Substitutions in a minibinder directed at the CS domain of mouse NudC domain-containing protein 2

A binder that covers charged side chains and exposed backbone must compensate them for the water they lose. That was the problem posed by this site on the CS domain of mouse NudC domain-containing protein 2, where acidic residues and arginines lay in and around a stretch of β-sheet. All structures and binding effects described here were computed, not measured.

Target sequence: CGTPWGQWYQTLEEVFIEVQVPPGTRAQDIQCGLQSRHVALAVGGREILKGKLFDSTIADEGTWTLEDRKMVRIVLTKTKRDAANCWTSLL

Starting minibinder, 82 residues: SLRRIIRRVLRRLLRRLRRELGIRFSPSRARALYRVIRFAYENSRRIIRIYAQLNNILFEIYVRDGVLYVIVRGRRFVIEIN

Modelled complex:
């Protein structure tokens, strides 16, 4: 699923959020909050996404990474993992 | 197997982080770290460095020639299985 800032996609167990960031972005420029039903991401003080997730996640398993200084990747773990529980939107 | 290798590497890393820096991970946070390390191993030919924040601590992680490198709080940890 494409977005203005990148894309998101999912598997049965996980949700992935991929955000393109300006070249030269450093890890300290990233503010990311991951809670069970909420996500927030700002890069260099600019809010990229913030809101209530479609469904709940396991907060302590959520991670974000900065890869090759050009992409932030957020990985969330769904609480409901069967095929009938496909997310139809991110937020 | 790669899964077995990552589990052993994770155990060693967690022990060193606790012993040398006092950093402790809950089981859920350890599973999160496992996922980051697995991603680093699976993509070591493509990705140069991964920066991850866990427990409000910034980790710089990469894999080179099967060896895990982790930099945290200015300390460099080299984790080998051999």
């Amino acid at each position: 699923c494409g977005t203005p800032w990148g894309q998101w996609y999912q598997t049965l167990e996980e949700v992935f959020i991929e955000v393109q960031v300006p070249p030269g972005t450093r890890a300290q420029d990233i503010q990311c909050g991951l809670q069970s039903r909420h996500v927030a991401l700002a890069v260099g003080g600019r809010e990229i996404l913030k809101g209530k997730l479609f469904d709940s996640t396991i907060a302590d398993e959520g991670t974000w990474t900065l890869e090759d200084r050009k992409m932030v990747r957020i990985v969330l773990t769904k609480t409901k993992r069967d095929a009938a529980n496909c997310w139809t939107s991110l937020l | 197997s790669l899964r077995r290798i990552i589990r052993r590497v994770l155990r060693r890393l967690l022990r060193r982080l606790r012993r040398e820096l006092g950093i402790r991970f809950s089981p859920s946070r350890a599973r999160a770290l496992y996922r980051v390390i697995r991603f680093a191993y699976e993509n070591s030919r493509r990705i140069i460095r991964i920066y991850a924040q866990l427990n409000n601590i910034l980790f710089e992680i990469y894999v080179r020639d099967g060896v895990l490198y982790v930099i945290v709080r200015g300390r460099r940890f080299v984790i080998e299985i051999n």

(1) The p.Phe39Leu/p.Ala52Ser design scored level with the starting sequence, which remained the incumbent. In binder helix 2, Phe39 had rested against target Glu67 and Arg73, whereas leucine met Thr65 and Glu67. In binder strand 1, Ser52 added a hydrogen bond to the backbone of target Trp64, but the backbone bond from binder Ile48 to target Asp68 disappeared. Gains and losses may have cancelled.

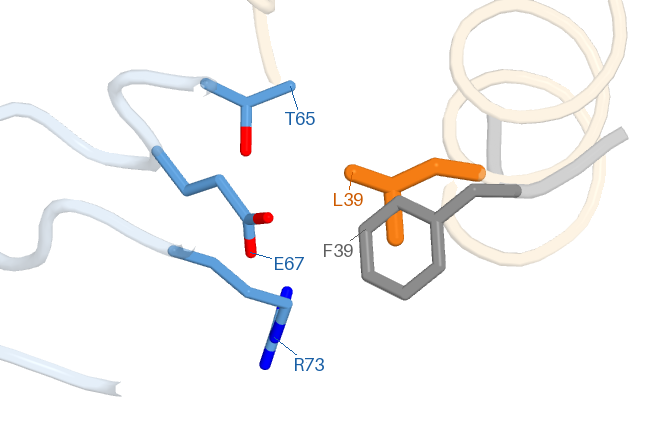
Binder p.Phe39Leu, with the old side chain in gray, the new one in orange, and target Thr65, Glu67 and Arg73 in blue. Each close-up shows one of several predicted models, with close polar atoms joined by dashes; the text counts only contacts that most of the models share.

(2) With p.Arg35Lys/p.Ile48Thr/p.Tyr51Glu, predicted affinity was higher, and this design became the incumbent. In binder helix 2, Lys35 kept arginine's salt bridge to target Glu14 and hydrogen bond to Thr77, while adding contact with Val75. Binder loop residue Thr48 and strand residue Glu51 preserved backbone bonds to target Asp68 and Leu66, respectively. Elsewhere, binder Arg38 gained a salt bridge to target Glu14, and binder Ser28 a hydrogen bond to target Asp60. Better polar pairing along the helix may have helped, but no single substitution could be credited.

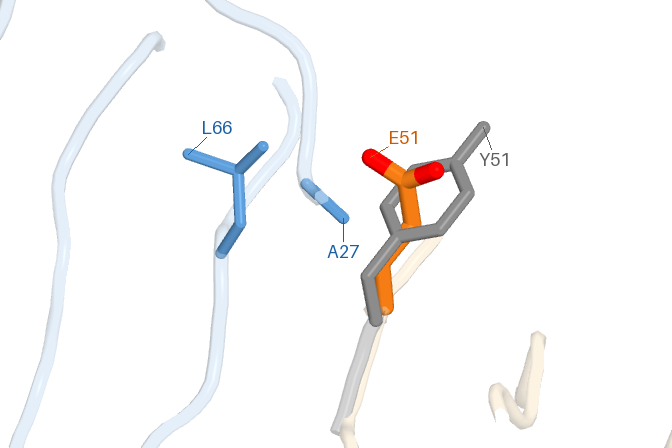
Binder p.Tyr51Glu beside target Ala27 and Leu66.

(3) The helix 2 combination p.Ser28Thr/p.Ala32Asn/p.Arg38His scored below the incumbent and was dropped. Binder Asn32 reached the backbone of target Asp60, but Thr28 lacked serine's hydrogen bond to that residue. Binder His38, shorter than arginine and usually neutral, gave up the salt bridge to target Glu14. Bonds from binder Arg29 to target Gly62 and from binder Lys35 to target Thr77 also vanished, suggesting that the helix lost more than it gained.

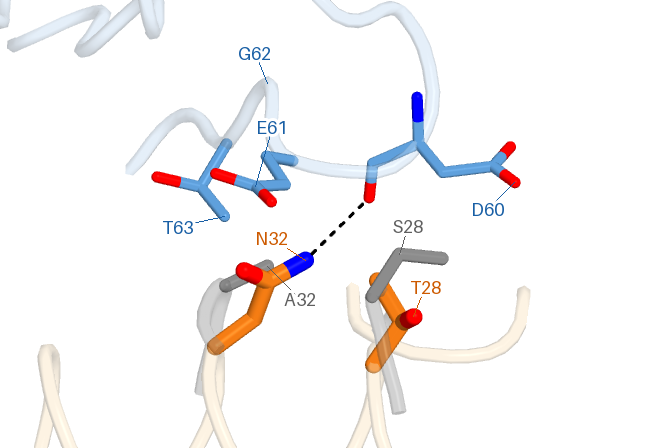
Binder p.Ser28Thr/p.Ala32Asn with target Asp60, Glu61, Gly62 and Thr63.

(4) The p.Ser28Tyr/p.Arg29Tyr/p.Gln53Phe design was strongly disfavored by the calculation and was not kept. In the incumbent, binder Ser28 had hydrogen-bonded to target Asp60, binder Arg29 to the backbone of target Asp60 and Gly62, and binder Gln53 had leaned on target Trp64. With aromatic rings replacing these polar groups, the binder could not be placed reliably, so no new contacts could be interpreted.

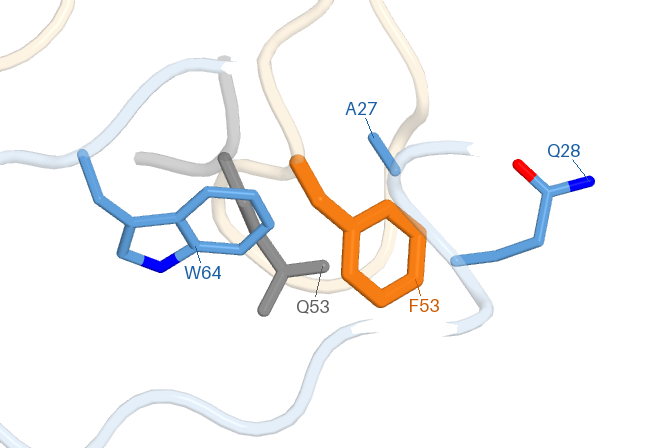
Binder p.Gln53Phe with target Ala27, Gln28 and Trp64.

(5) Alone, p.Arg29Val scored far below the incumbent and was discarded. Again, no dependable binding geometry emerged. Valine has no side-chain donor to replace arginine's hydrogen bonds to the backbone of target Asp60 and Gly62, and it is less suited to a helix. This isolated substitution suggested that binder Arg29 anchored helix 2.

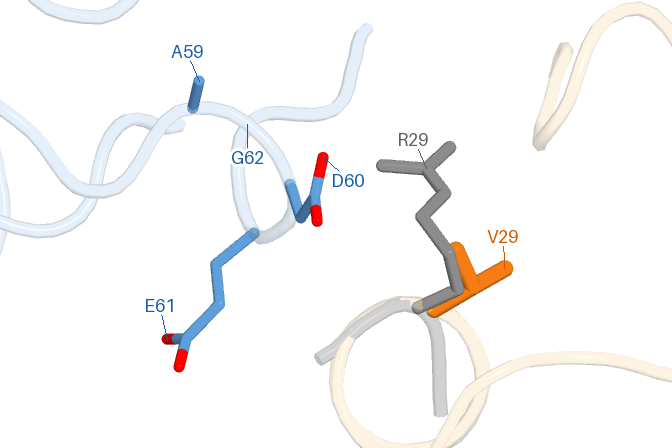
Binder p.Arg29Val with target Ala59, Asp60, Glu61 and Gly62.

(6) The p.Phe39Ile/p.Ile47Gly design outperformed the incumbent in silico by a wide margin and replaced it. Binder Ile39 stayed against target Arg73 but left Glu67. In the binder loop, Ile47 had also touched target Glu67, whereas glycine only grazed Asp68. Binder Thr48 now met target Glu67, though it lost its backbone bond to Asp68, and binder Lys35 gained contact with target Thr63. Less hydrophobic bulk near a carboxylate, or a more adaptable loop, may have helped, although the contacts did not explain so large a gain.

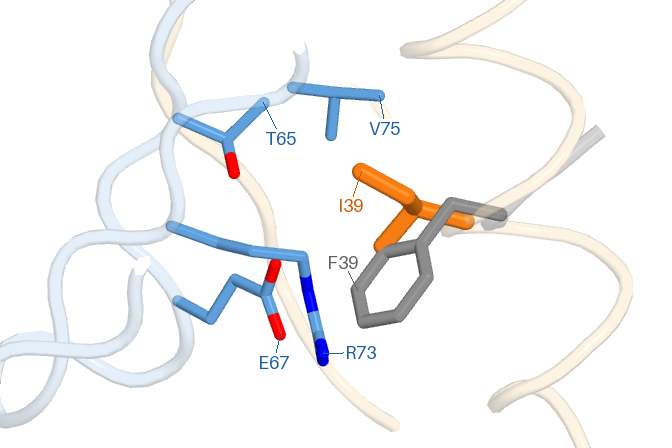
Binder p.Phe39Ile among target Thr65, Glu67, Arg73 and Val75.

(7) For p.Arg29Tyr/p.Thr48Arg, predicted affinity was much lower, and the incumbent stood. Binder Arg48 formed a salt bridge with target Asp68 in place of threonine's hydrogen bond, but neighboring binder Arg49 lost its backbone bonds to that residue. Binder Tyr29 scarcely reached target Asp60 and made none of arginine's bonds to the target backbone. The result fitted an anchoring role for Arg29, without excluding a cost from Arg48.

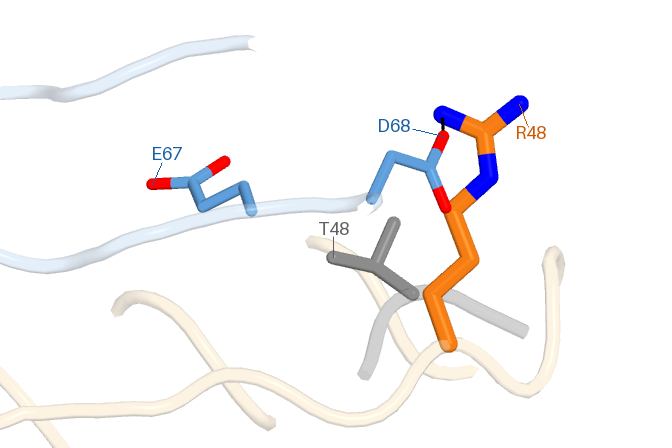
Binder p.Thr48Arg beside target Glu67 and Asp68.

(8) The pair p.Ile39Asn/p.Ile50Val was predicted to be harmless but offered no advantage, so it was not retained. Binder Asn39 replaced packing against target Arg73 with hydrogen bonds to Thr65, Glu67 and Arg73. In strand 1, binder Val50 kept contact with target Thr65 and added Glu67. The new bonds may only have repaid the cost of desolvation and the loss of backbone pairing between binder Arg49 and target Asp68.

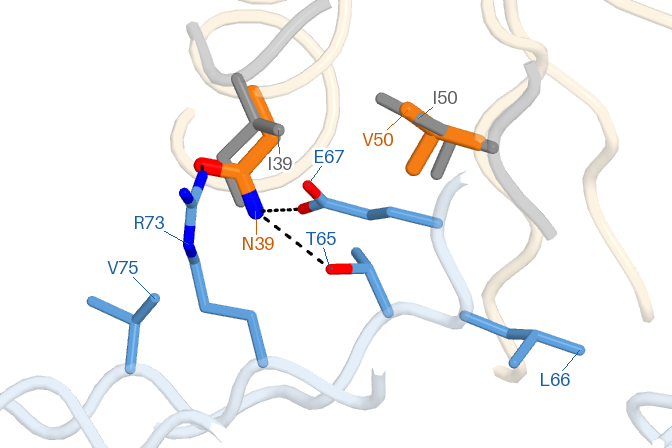
Binder p.Ile39Asn/p.Ile50Val with target Thr65, Leu66, Glu67, Arg73 and Val75.

(9) Introducing p.Glu51Val left predicted affinity about the same, and glutamate was kept. Binder Val51 lost the hydrogen bond to the backbone of target Ala27, yet still touched that residue and paired with the backbone of target Leu66. Tyrosine had made the same pairing, suggesting that the main chain mattered more here than the side chain.

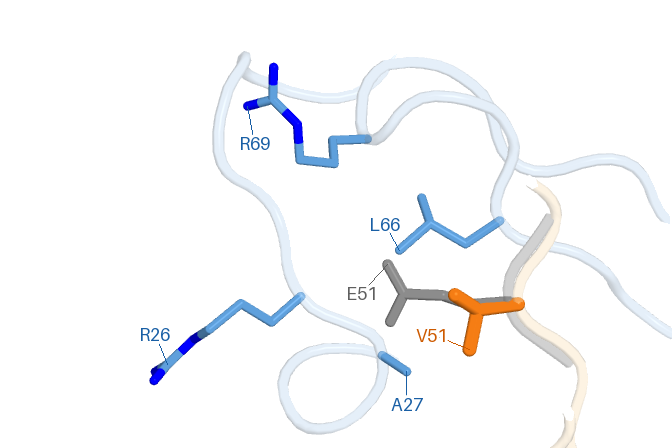
Binder p.Glu51Val with target Arg26, Ala27, Leu66 and Arg69.

(10) The p.Ser28Ala/p.Ile50Leu/p.Leu58Phe design was neither favored nor disfavored by the calculation, leaving the incumbent in place. Binder Ala28 touched target Asp60 as serine had, while binder residue 50 shifted from target Thr65 to Glu67. In binder strand 2, Phe58 lay against target Ala27 and Gln28, where leucine had only brushed Ala27. Even with a new salt bridge from binder Arg46 to target Glu67, the added contact brought no net predicted benefit.

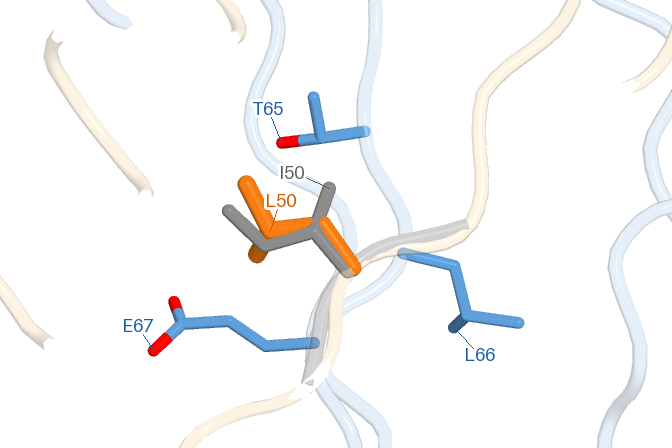
Binder p.Ile50Leu alongside target Thr65, Leu66 and Glu67.

(11) The substitution p.Ala52Thr was predicted to be helpful and was carried forward. Alanine in binder strand 1 had made only glancing contact with target Trp64 and Thr65. Threonine hydrogen-bonded to the backbone of the former and packed against the latter, probably benefiting from having both a hydroxyl and a methyl group. Serine had made the bond without the packing in design 1, although a second substitution and a different background clouded that comparison.

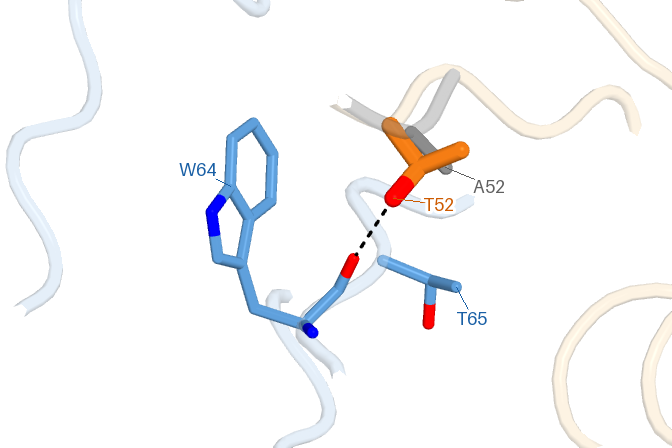
Binder p.Ala52Thr beside target Trp64 and Thr65.

(12) The p.Gln53Trp design underperformed the incumbent in silico and was set aside. In binder strand 1, tryptophan retained glutamine's contact with target Trp64 and added Ala27. The contacts did not explain the decline, but the larger aromatic surface evidently offered no advantage.

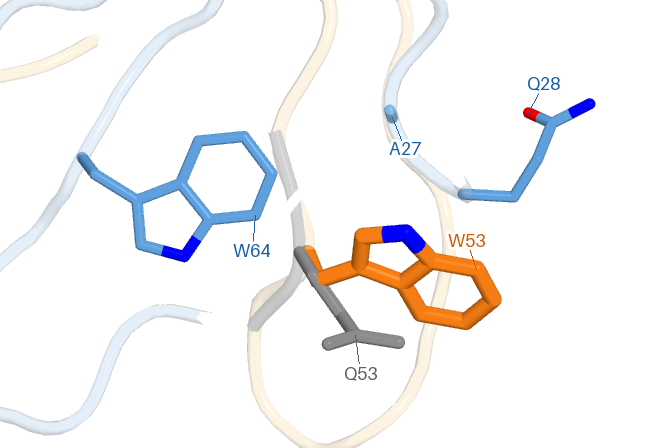
Binder p.Gln53Trp with target Ala27, Gln28 and Trp64.

(13) Together, p.Arg31Tyr/p.Ala32His were predicted to be very harmful, and neither was kept. Binder Tyr31 still touched target Glu61 but could not form arginine's salt bridge. Binder His32, where alanine had simply rested on target Glu61, bonded to the backbone of target Asp60 and Gly62. Meanwhile, binder Arg29 lost its bond to target Gly62, and binder Lys35 its salt bridge to target Glu14. Histidine may have competed with Arg29, but its effect could not be separated from the loss of charge.

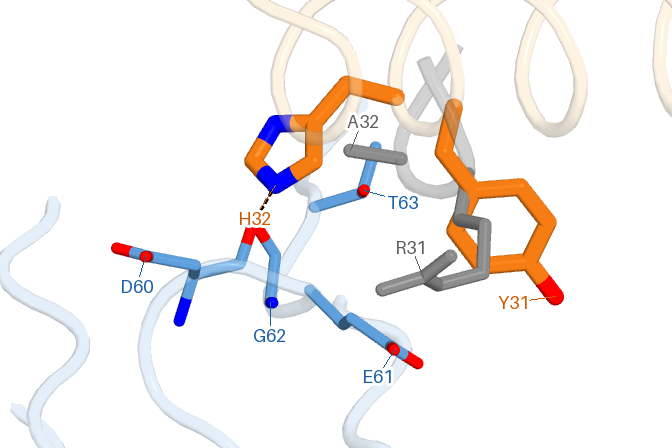
Binder p.Arg31Tyr/p.Ala32His with target Asp60, Glu61, Gly62 and Thr63.

(14) The p.Lys35Arg/p.Ile50Lys/p.Glu51Tyr design scored far below the incumbent and was rejected. Binder Arg35 added a salt bridge to target Glu61 but lost lysine's contact with Thr63. Binder Lys50 exchanged packing on target Thr65 for a salt bridge to Glu67, bringing its positive charge close to target Arg73. Binder Tyr51 kept the backbone pairing but lacked the salt bridges that glutamate made in this incumbent with target Arg26 and Arg69. Contacts from binder Ile39 and Thr48 were also lost. Repulsion at Lys50 was one plausible cause, though it was not isolated.

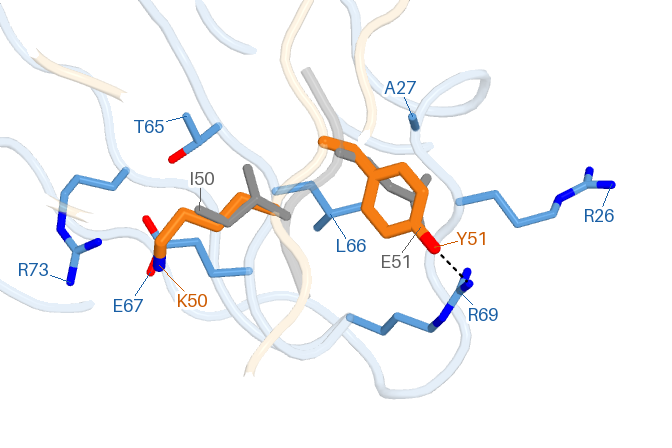
Binder p.Ile50Lys/p.Glu51Tyr with target Arg26, Ala27, Thr65, Leu66, Glu67, Arg69 and Arg73.

Design 11 was the best overall, carrying p.Arg35Lys/p.Phe39Ile/p.Ile47Gly/p.Ile48Thr/p.Tyr51Glu/p.Ala52Thr. Its predicted affinity was far higher than that of the starting minibinder, and its interface was modelled with confidence.

Final sequence: SLRRIIRRVLRRLLRRLRRELGIRFSPSRARALYKVIRIAYENSRRGTRIETQLNNILFEIYVRDGVLYVIVRGRRFVIEIN

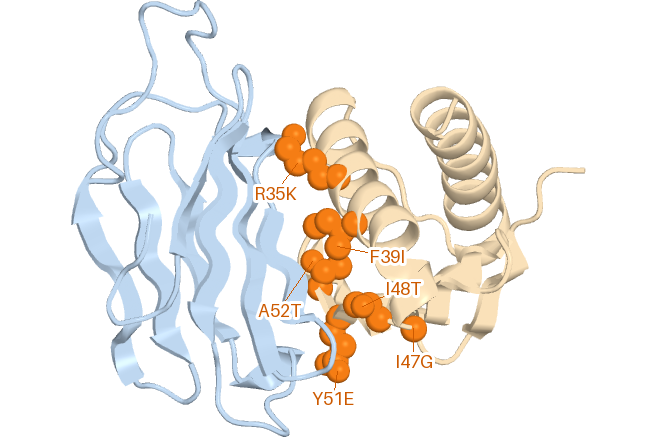
The final complex, with the target in pale blue, the binder in pale orange, and side chains that differ from the start as orange spheres.

Overall, the predictions favored a binder that set a basic helix against the target's acidic residues and paired a strand with its backbone. On the helix, binder Arg29 had the clearest support, bonding to the backbone of target Asp60 and Gly62. The favored arrangement also placed binder Arg31 against target Glu61, and binder Lys35 and Arg38 against target Glu14. It kept small residues at binder positions 28 and 32, with Val36 resting on target Thr63 and Thr65. Binder Ile39 was favored jointly with Gly47, although asparagine was tolerated at position 39 alongside Val50.

Along the strand, the predictions favored backbone pairing of binder residues 49 and 51 with target Asp68 and Leu66, and threonine at binder position 52. Binder position 50 accepted several aliphatic side chains, position 51 accepted glutamate or valine, and position 53 fared better with glutamine than with tryptophan. The calculations disfavored designs that replaced binder Arg29, enlarged Ala32 while removing a helix arginine, or included a lysine at position 50 near target Arg73. Additional contacts alone were no assurance of higher predicted affinity.